# Fitting an antibody to a bacterial ABM domain

The surface this antibody covers on a bacterial ABM domain-containing protein runs along a helical stretch, through a loop and onto a strand. It mixes hydrophobic side chains with charged lysines and glutamates.

Target sequence: MSQPIYVTAKFRIKTEKLSEANALMQNLITKTLQNEENCISYTYLKNNNVENEFTSFEIWKDADAEANHWTTSHIAEALKQLPEMLETEPEINKWNRI

The binder is an Fv, the paired variable domains of a heavy chain (HC) and a light chain (LC).

Starting design: VH: QVQLVESGGGVVQPGRSLRLSCASSGFTIKNADMHWVRQPPGKGLEWVAFIEFDGSRKYYSDSVKGRFTISRDNSKNTVYLQMNSLRAEDTALYYCARTPHYSNFGTERDYWGQGTLVTVSS VL: EIVLTQSPSSLSASVQDRVTITCRASQVILAFLAWFQQKPGKAPKLLIYAADVLHSGVPSRFRGSGSGTDFTLTISSLQPEDFATYYCQQYYSAPLTFGGGTKVDIK

Antibody residues carry an HC or LC label, and unlabelled residues belong to the target. Numbering is sequential along each chain. Every structure and every effect on binding here comes from a prediction model's assessment of the interface, not from measurement. Each candidate is compared with the parent, the best design so far, and its mutations carry forward only if it comes out ahead.

## 1. LC phenylalanine 32 to leucine

What happens when leucine replaces this CDR-L1 ring? Computed binding goes down sharply. The phenylalanine rests against Thr71 and Ala76, whereas leucine only grazes Trp70 and Ala76. Leucine is hydrophobic too, but it apparently lacks the breadth to cover this helical patch.

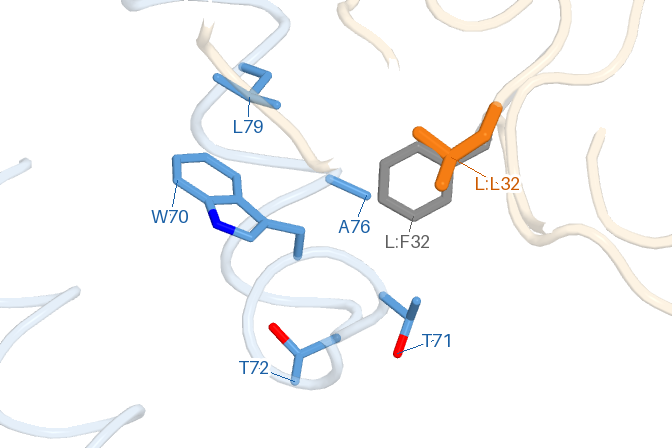
LC phenylalanine 32 to leucine, with the old side chain gray, the new one orange, and target residues including Trp70, Thr71 and Ala76 blue. Each close-up shows one of several predicted models, with close polar atoms joined by dashes; only those that persist from model to model count as bonds in the text.

## 2. LC valine 53 to glutamate

How does a negative charge fare here in CDR-L2? The calculation strongly disfavors it. Both side chains lie against Lys80, but glutamate forms no salt bridge with it. The acid may lose favorable contact with water without gaining a partner, while LC Asp52 already pairs with that lysine.

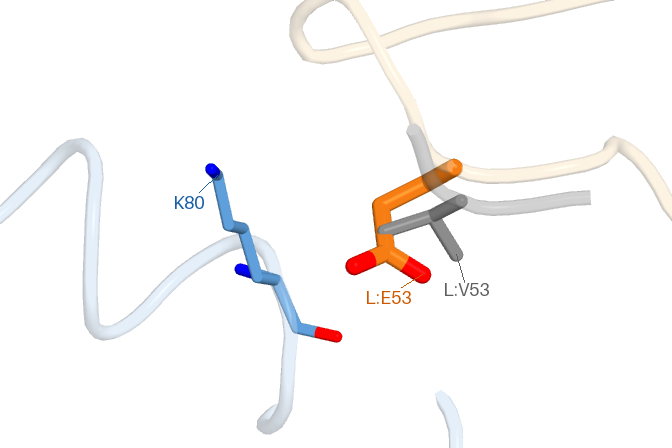
LC valine 53 to glutamate, beside Lys80.

## 3. LC tyrosine 92 to threonine

What does a small polar residue do in place of this CDR-L3 tyrosine? It is predicted to weaken binding greatly. Tyrosine leans on Thr71, which threonine scarcely reaches. HC Asn104 also loses Trp70 and LC Tyr49 loses Pro83, suggesting that a long side chain here helps seat the antibody.

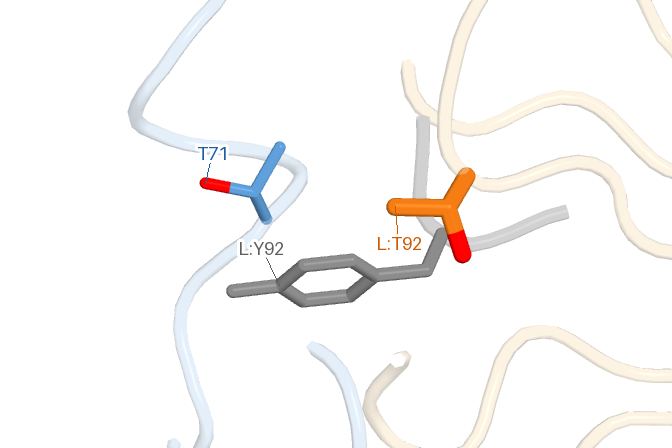
LC tyrosine 92 to threonine, beside Thr71.

## 4. HC serine 56 to tryptophan, HC arginine 57 to lysine, LC phenylalanine 32 to leucine

What if two CDR-H2 mutations accompany the CDR-L1 leucine? This candidate comes out far behind in the prediction. HC Trp56 trades a glancing contact with Lys94 for packing against Ile5, and HC Lys57 keeps the salt bridge to Glu66. LC Leu32 holds Ala76 but loses Thr71. Having fared badly alone, the leucine could explain the drop, leaving the other two effects unknown.

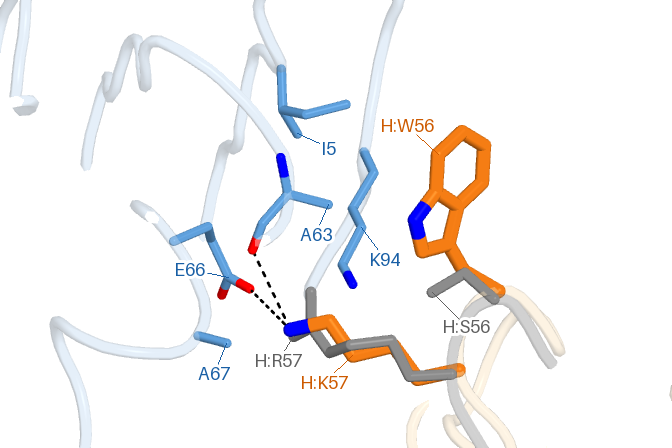
HC serine 56 to tryptophan and HC arginine 57 to lysine, near Ile5, Glu66 and Lys94.

## 5. LC leucine 30 to threonine

Where does threonine at this CDR-L1 position leave the design? The mutation is predicted to be very harmful. Leucine sits against Ala76, while threonine makes no lasting target contact. A shorter, more polar side chain probably leaves the alanine's methyl group less well covered.

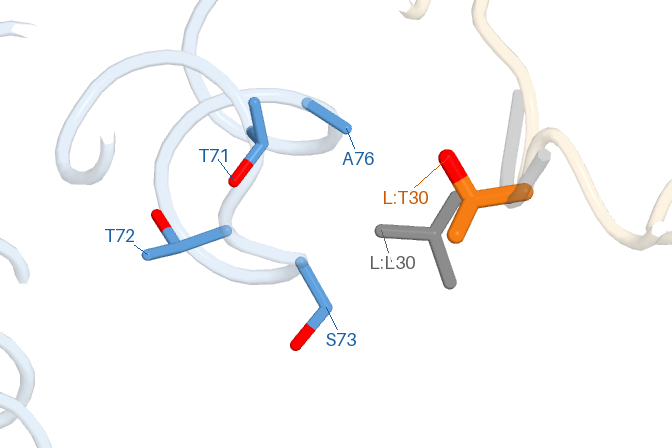
LC leucine 30 to threonine, near Ser73 and Ala76.

## 6. LC tyrosine 49 to methionine

And if this framework tyrosine becomes methionine? Computed binding falls steeply. Tyrosine lies against Pro83, but methionine finds no stable partner on the target. Aromatic rings pair well with proline, which may be what is missed. Elsewhere, HC Phe105 gains Leu82 and takes over Pro90 from HC Tyr102, without rescuing the candidate.

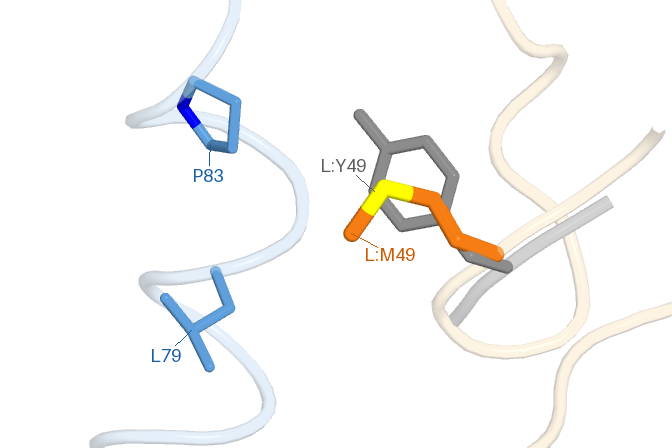
LC tyrosine 49 to methionine, with Leu79 and Pro83.

## 7. HC phenylalanine 53 to tyrosine

What difference does one hydroxyl make in CDR-H2? The calculation disfavors it. Either ring packs against Ile92 and Lys94 on the strand, so the contacts do not explain the result.

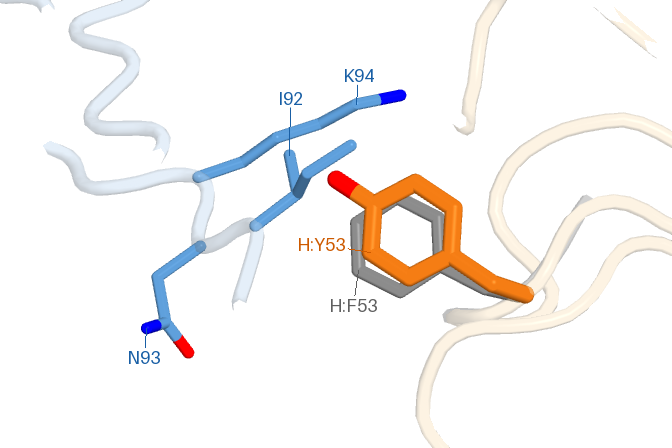
HC phenylalanine 53 to tyrosine, beside Ile92, Asn93 and Lys94.

## 8. HC asparagine 104 to serine, HC threonine 107 to serine, LC alanine 31 to serine

How do three serines fare, two in CDR-H3 and one in CDR-L1? Together they are predicted to strengthen binding, and this candidate becomes the parent.

HC Ser104 gives up the asparagine's contact with Trp70, HC position 107 stays off the target, and LC Ser31 brushes Ala76 as well as Lys80. Meanwhile, HC Phe105 settles against Trp70, Leu82 and Pro90, as HC His101 loses Ile92 and HC Tyr102 loses Pro90. The gain may come from a rearranged CDR-H3, but no single mutation can take the credit.

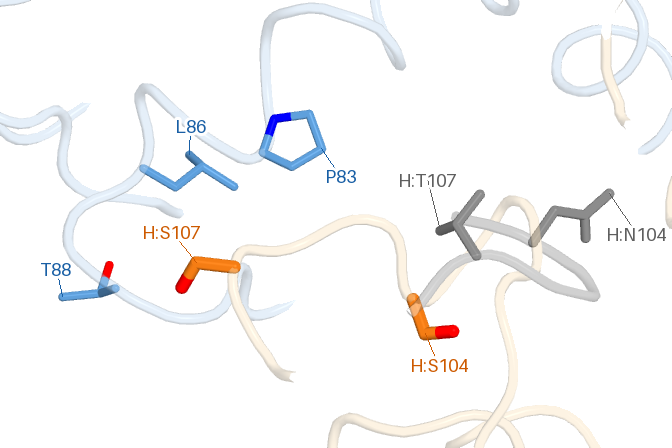
HC asparagine 104 to serine and HC threonine 107 to serine, with the old binder overlaid on the new pose near Pro83, Leu86 and Thr88.

## 9. HC serine 56 to aspartate, HC arginine 57 to lysine, HC serine 107 to isoleucine

What follows from these mutations across CDR-H2 and CDR-H3? They are strongly disfavored by the calculation. HC Asp56 loses the serine's hydrogen bond to Lys94. HC Lys57 still pairs with Glu66, but lacks arginine's hydrogen bond to the Ala63 backbone and its packing against Ala67. HC position 107 remains out of contact. The thinner CDR-H2 network is a plausible cause, though the three effects cannot be separated.

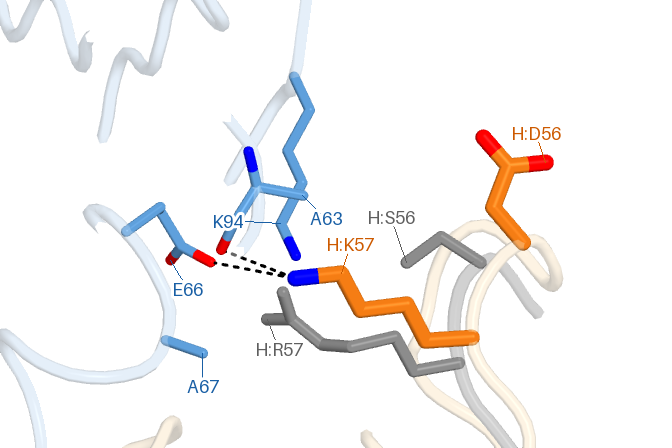
HC serine 56 to aspartate and HC arginine 57 to lysine, with Ala63, Glu66, Ala67 and Lys94.

## 10. LC tyrosine 92 to arginine

How does arginine compare with the CDR-L3 tyrosine? It comes out ahead in the prediction and joins the parent. Arginine preserves the packing against Thr71 and adds a hydrogen bond to that residue's backbone. It seems to supply the reach that threonine lacks, with a useful donor at its tip.

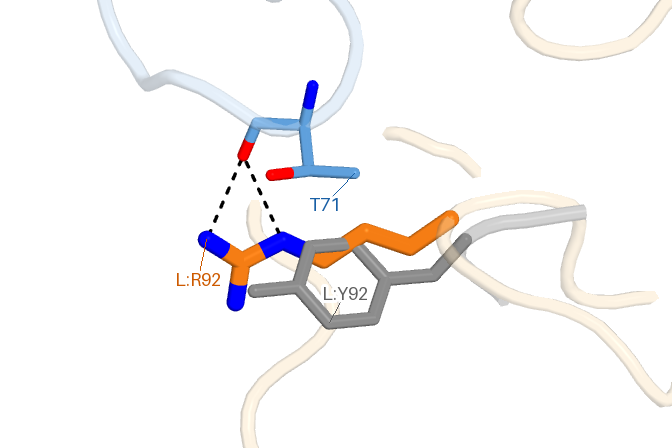
LC tyrosine 92 to arginine, beside Thr71.

## 11. HC glutamate 108 to isoleucine

What if this CDR-H3 acid turns hydrophobic? Computed binding is essentially unchanged, so the parent stays. Both residues touch Pro83, suggesting that this contact does not depend on charge. HC Phe105 picks up Tyr44 with no evident benefit.

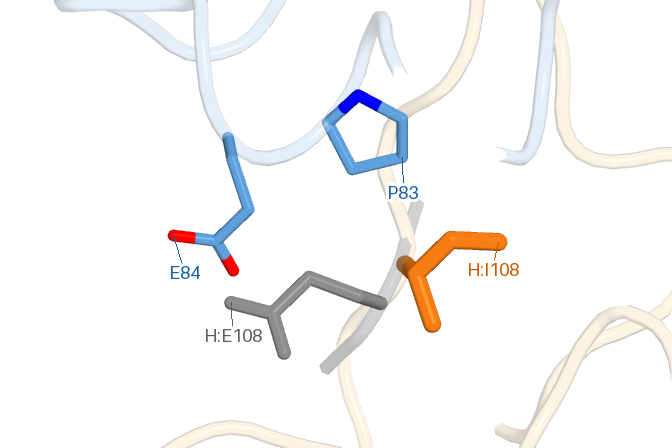
HC glutamate 108 to isoleucine, near Pro83 and Glu84.

## 12. HC phenylalanine 105 to tryptophan

What does a larger ring do in CDR-H3? It is predicted to be harmless but no improvement, and is not kept. Phenylalanine contacts Ala9, Phe11, Leu82 and Pro90. Tryptophan retains Leu82 and Pro90 and exchanges the others for Leu28, Trp70 and Leu79, apparently an even trade.

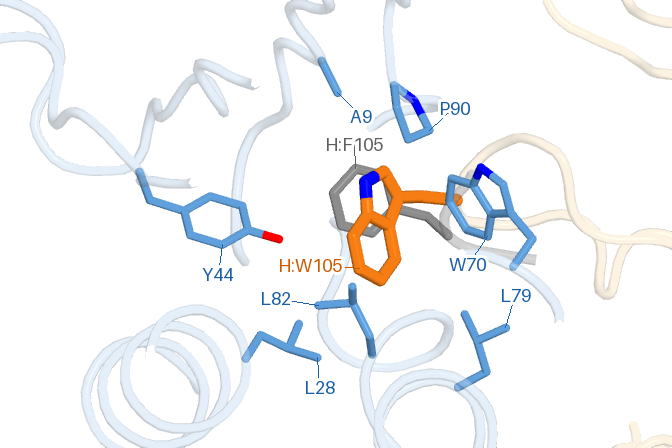
HC phenylalanine 105 to tryptophan, among Leu28, Trp70, Leu79, Leu82 and Pro90.

## 13. LC phenylalanine 32 to valine

How does a compact, branched residue serve in CDR-L1? Valine is predicted to weaken binding substantially. Packing against Thr71 and Ala76 dwindles to a faint touch on Ala76, and HC Phe105 loses Phe11. Like leucine, valine seems too small to stand in for the ring.

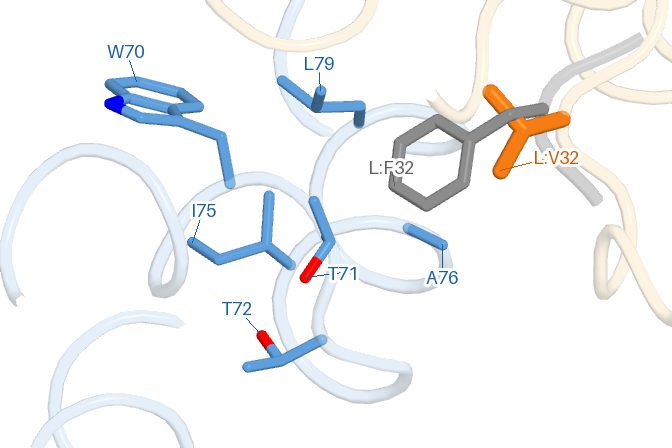
LC phenylalanine 32 to valine, near Thr71, Ile75 and Ala76.

## 14. HC serine 104 to asparagine

What happens when the original CDR-H3 asparagine returns? The prediction is about level, and the parent keeps serine. Neither residue holds a target contact in this setting. This hints that HC Ser104 is not the key to candidate 8, although the parent has since changed.

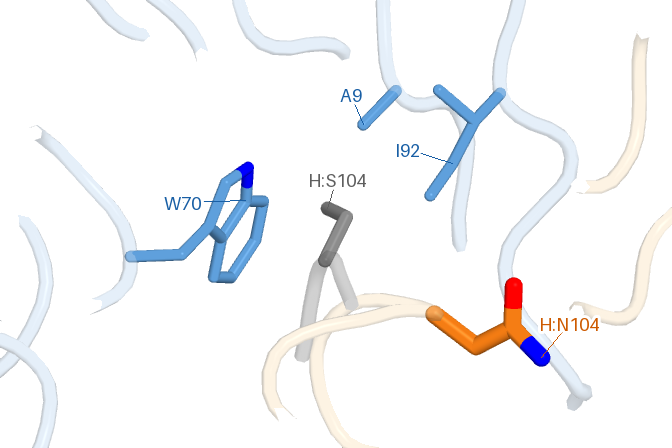
HC serine 104 to asparagine, with Ala9, Trp70 and Ile92.

## 15. LC phenylalanine 32 to asparagine

What about a polar amide in place of the CDR-L1 ring? It lands far behind the parent in the prediction. Asparagine loses Thr71 and only skims Ala76, with no hydrogen bond to the target in return. Lost packing is again the likely cause.

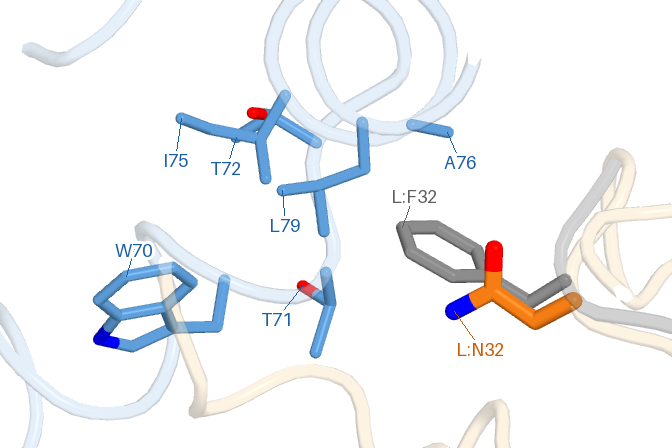
LC phenylalanine 32 to asparagine, near Thr71, Ile75 and Ala76.

## 16. LC arginine 92 to lysine

What comes of exchanging one positive residue for another in CDR-L3? Computed binding goes down. Lysine still lies against Thr71, but the backbone hydrogen bond disappears. Arginine's advantage therefore seems to lie in its guanidinium group's bonding geometry more than in charge alone.

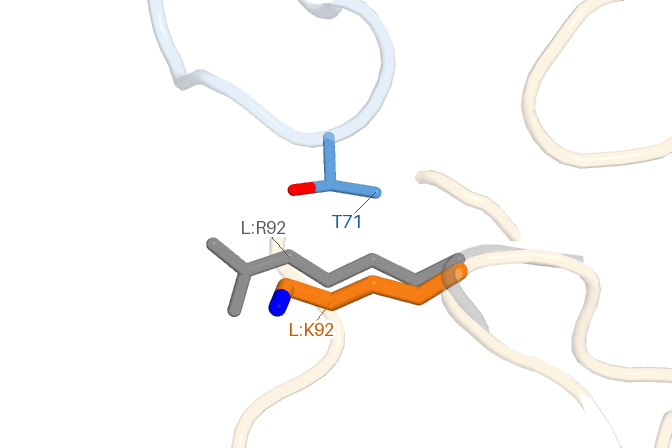
LC arginine 92 to lysine, beside Thr71.

## 17. HC aspartate 54 to isoleucine

Which way does a hydrophobic residue here in CDR-H2 move the design? It is predicted to be harmful. Aspartate only grazes Lys94, while isoleucine packs against both Ile92 and Lys94. However, HC Phe53 and HC Ser56 lose their hold on Lys94, and HC Arg57 loses Ala67. The new contacts appear to cost more than they bring.

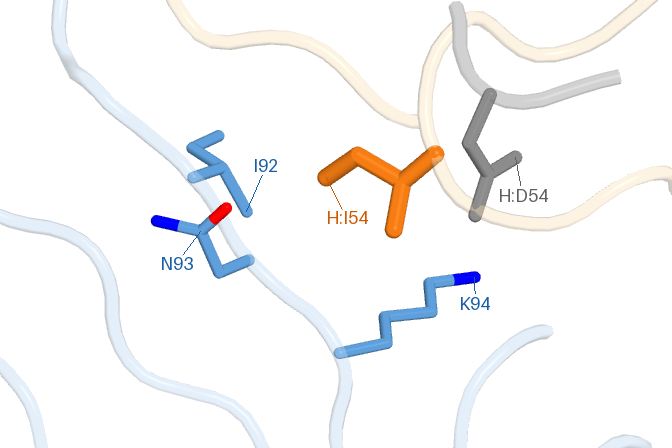
HC aspartate 54 to isoleucine, beside Ile92, Asn93 and Lys94.

## 18. HC aspartate 110 to valine

And what if this CDR-H3 aspartate becomes valine? The calculation favors the mutation, and it is kept. Neither residue makes a lasting target contact, so the effect is probably indirect, perhaps through loop shape. HC His101 regains Ile92 and HC Tyr102 gains Leu79 and Leu86, while HC Phe105 leaves Ala9, Phe11 and Leu82.

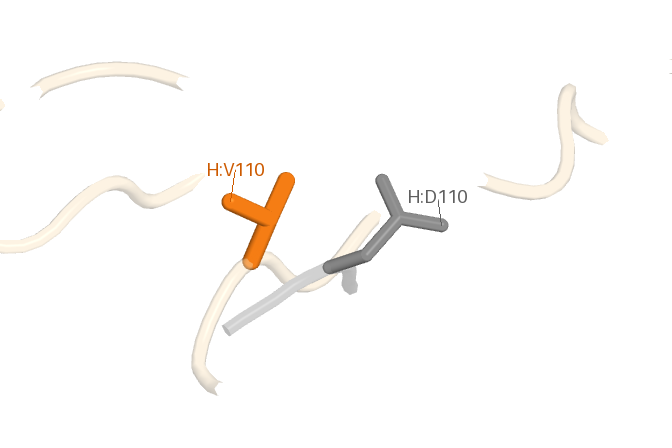
HC aspartate 110 to valine, with no target residue near enough to draw.

## What this target asks of a binder

Candidate 18 is the best design overall, far ahead of the start in the prediction. It carries HC Ser104, HC Ser107, HC Val110, LC Ser31 and LC Arg92.

Final design: VH: QVQLVESGGGVVQPGRSLRLSCASSGFTIKNADMHWVRQPPGKGLEWVAFIEFDGSRKYYSDSVKGRFTISRDNSKNTVYLQMNSLRAEDTALYYCARTPHYSSFGSERVYWGQGTLVTVSS VL: EIVLTQSPSSLSASVQDRVTITCRASQVILSFLAWFQQKPGKAPKLLIYAADVLHSGVPSRFRGSGSGTDFTLTISSLQPEDFATYYCQQYRSAPLTFGGGTKVDIK

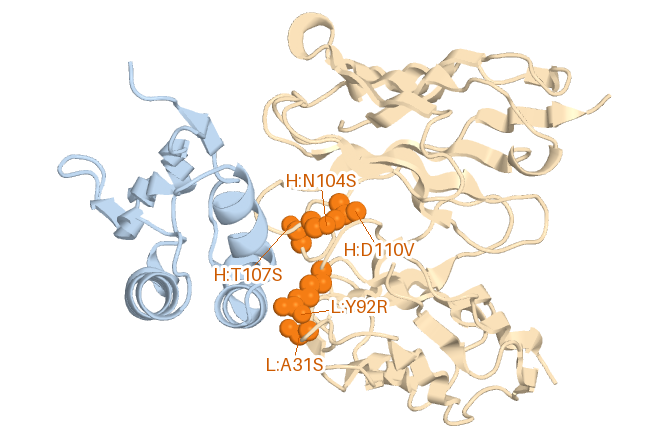
The whole final complex, with the target pale blue, the binder pale orange, and side chains that differ from the start as orange spheres.

Along the helical stretch, the predictions favor close hydrophobic packing: LC Phe32 over Thr71 and Ala76, LC Leu30 on Ala76, and LC Tyr49 against Pro83. Arginine does best among the residues tried at LC position 92, where it both packs against Thr71 and bonds to its backbone. Lys80 is met by the acidic LC Asp52 and the nonpolar LC Val53.

At the strand, the predictions favor keeping CDR-H2 intact. In the final model, HC Phe53 covers Ile92 and Lys94, while HC Glu52, HC Asp54 and HC Ser56 give that lysine polar partners. HC Arg57 pairs with Glu66.

In CDR-H3, HC Arg98 pairs with Glu89, and HC Tyr102 spreads its ring across Trp70, Leu79, Leu82, Leu86 and Pro90. HC positions 104, 105 and 108 tolerate the alternatives tried, and valine is favored at HC position 110 without touching the target.

The predictions argue against shrinking the LC packing residues, adding a second acid beside Lys80, adding a hydroxyl to HC Phe53, treating lysine as interchangeable with arginine, and gaining a hydrophobic contact at the expense of the network around Lys94.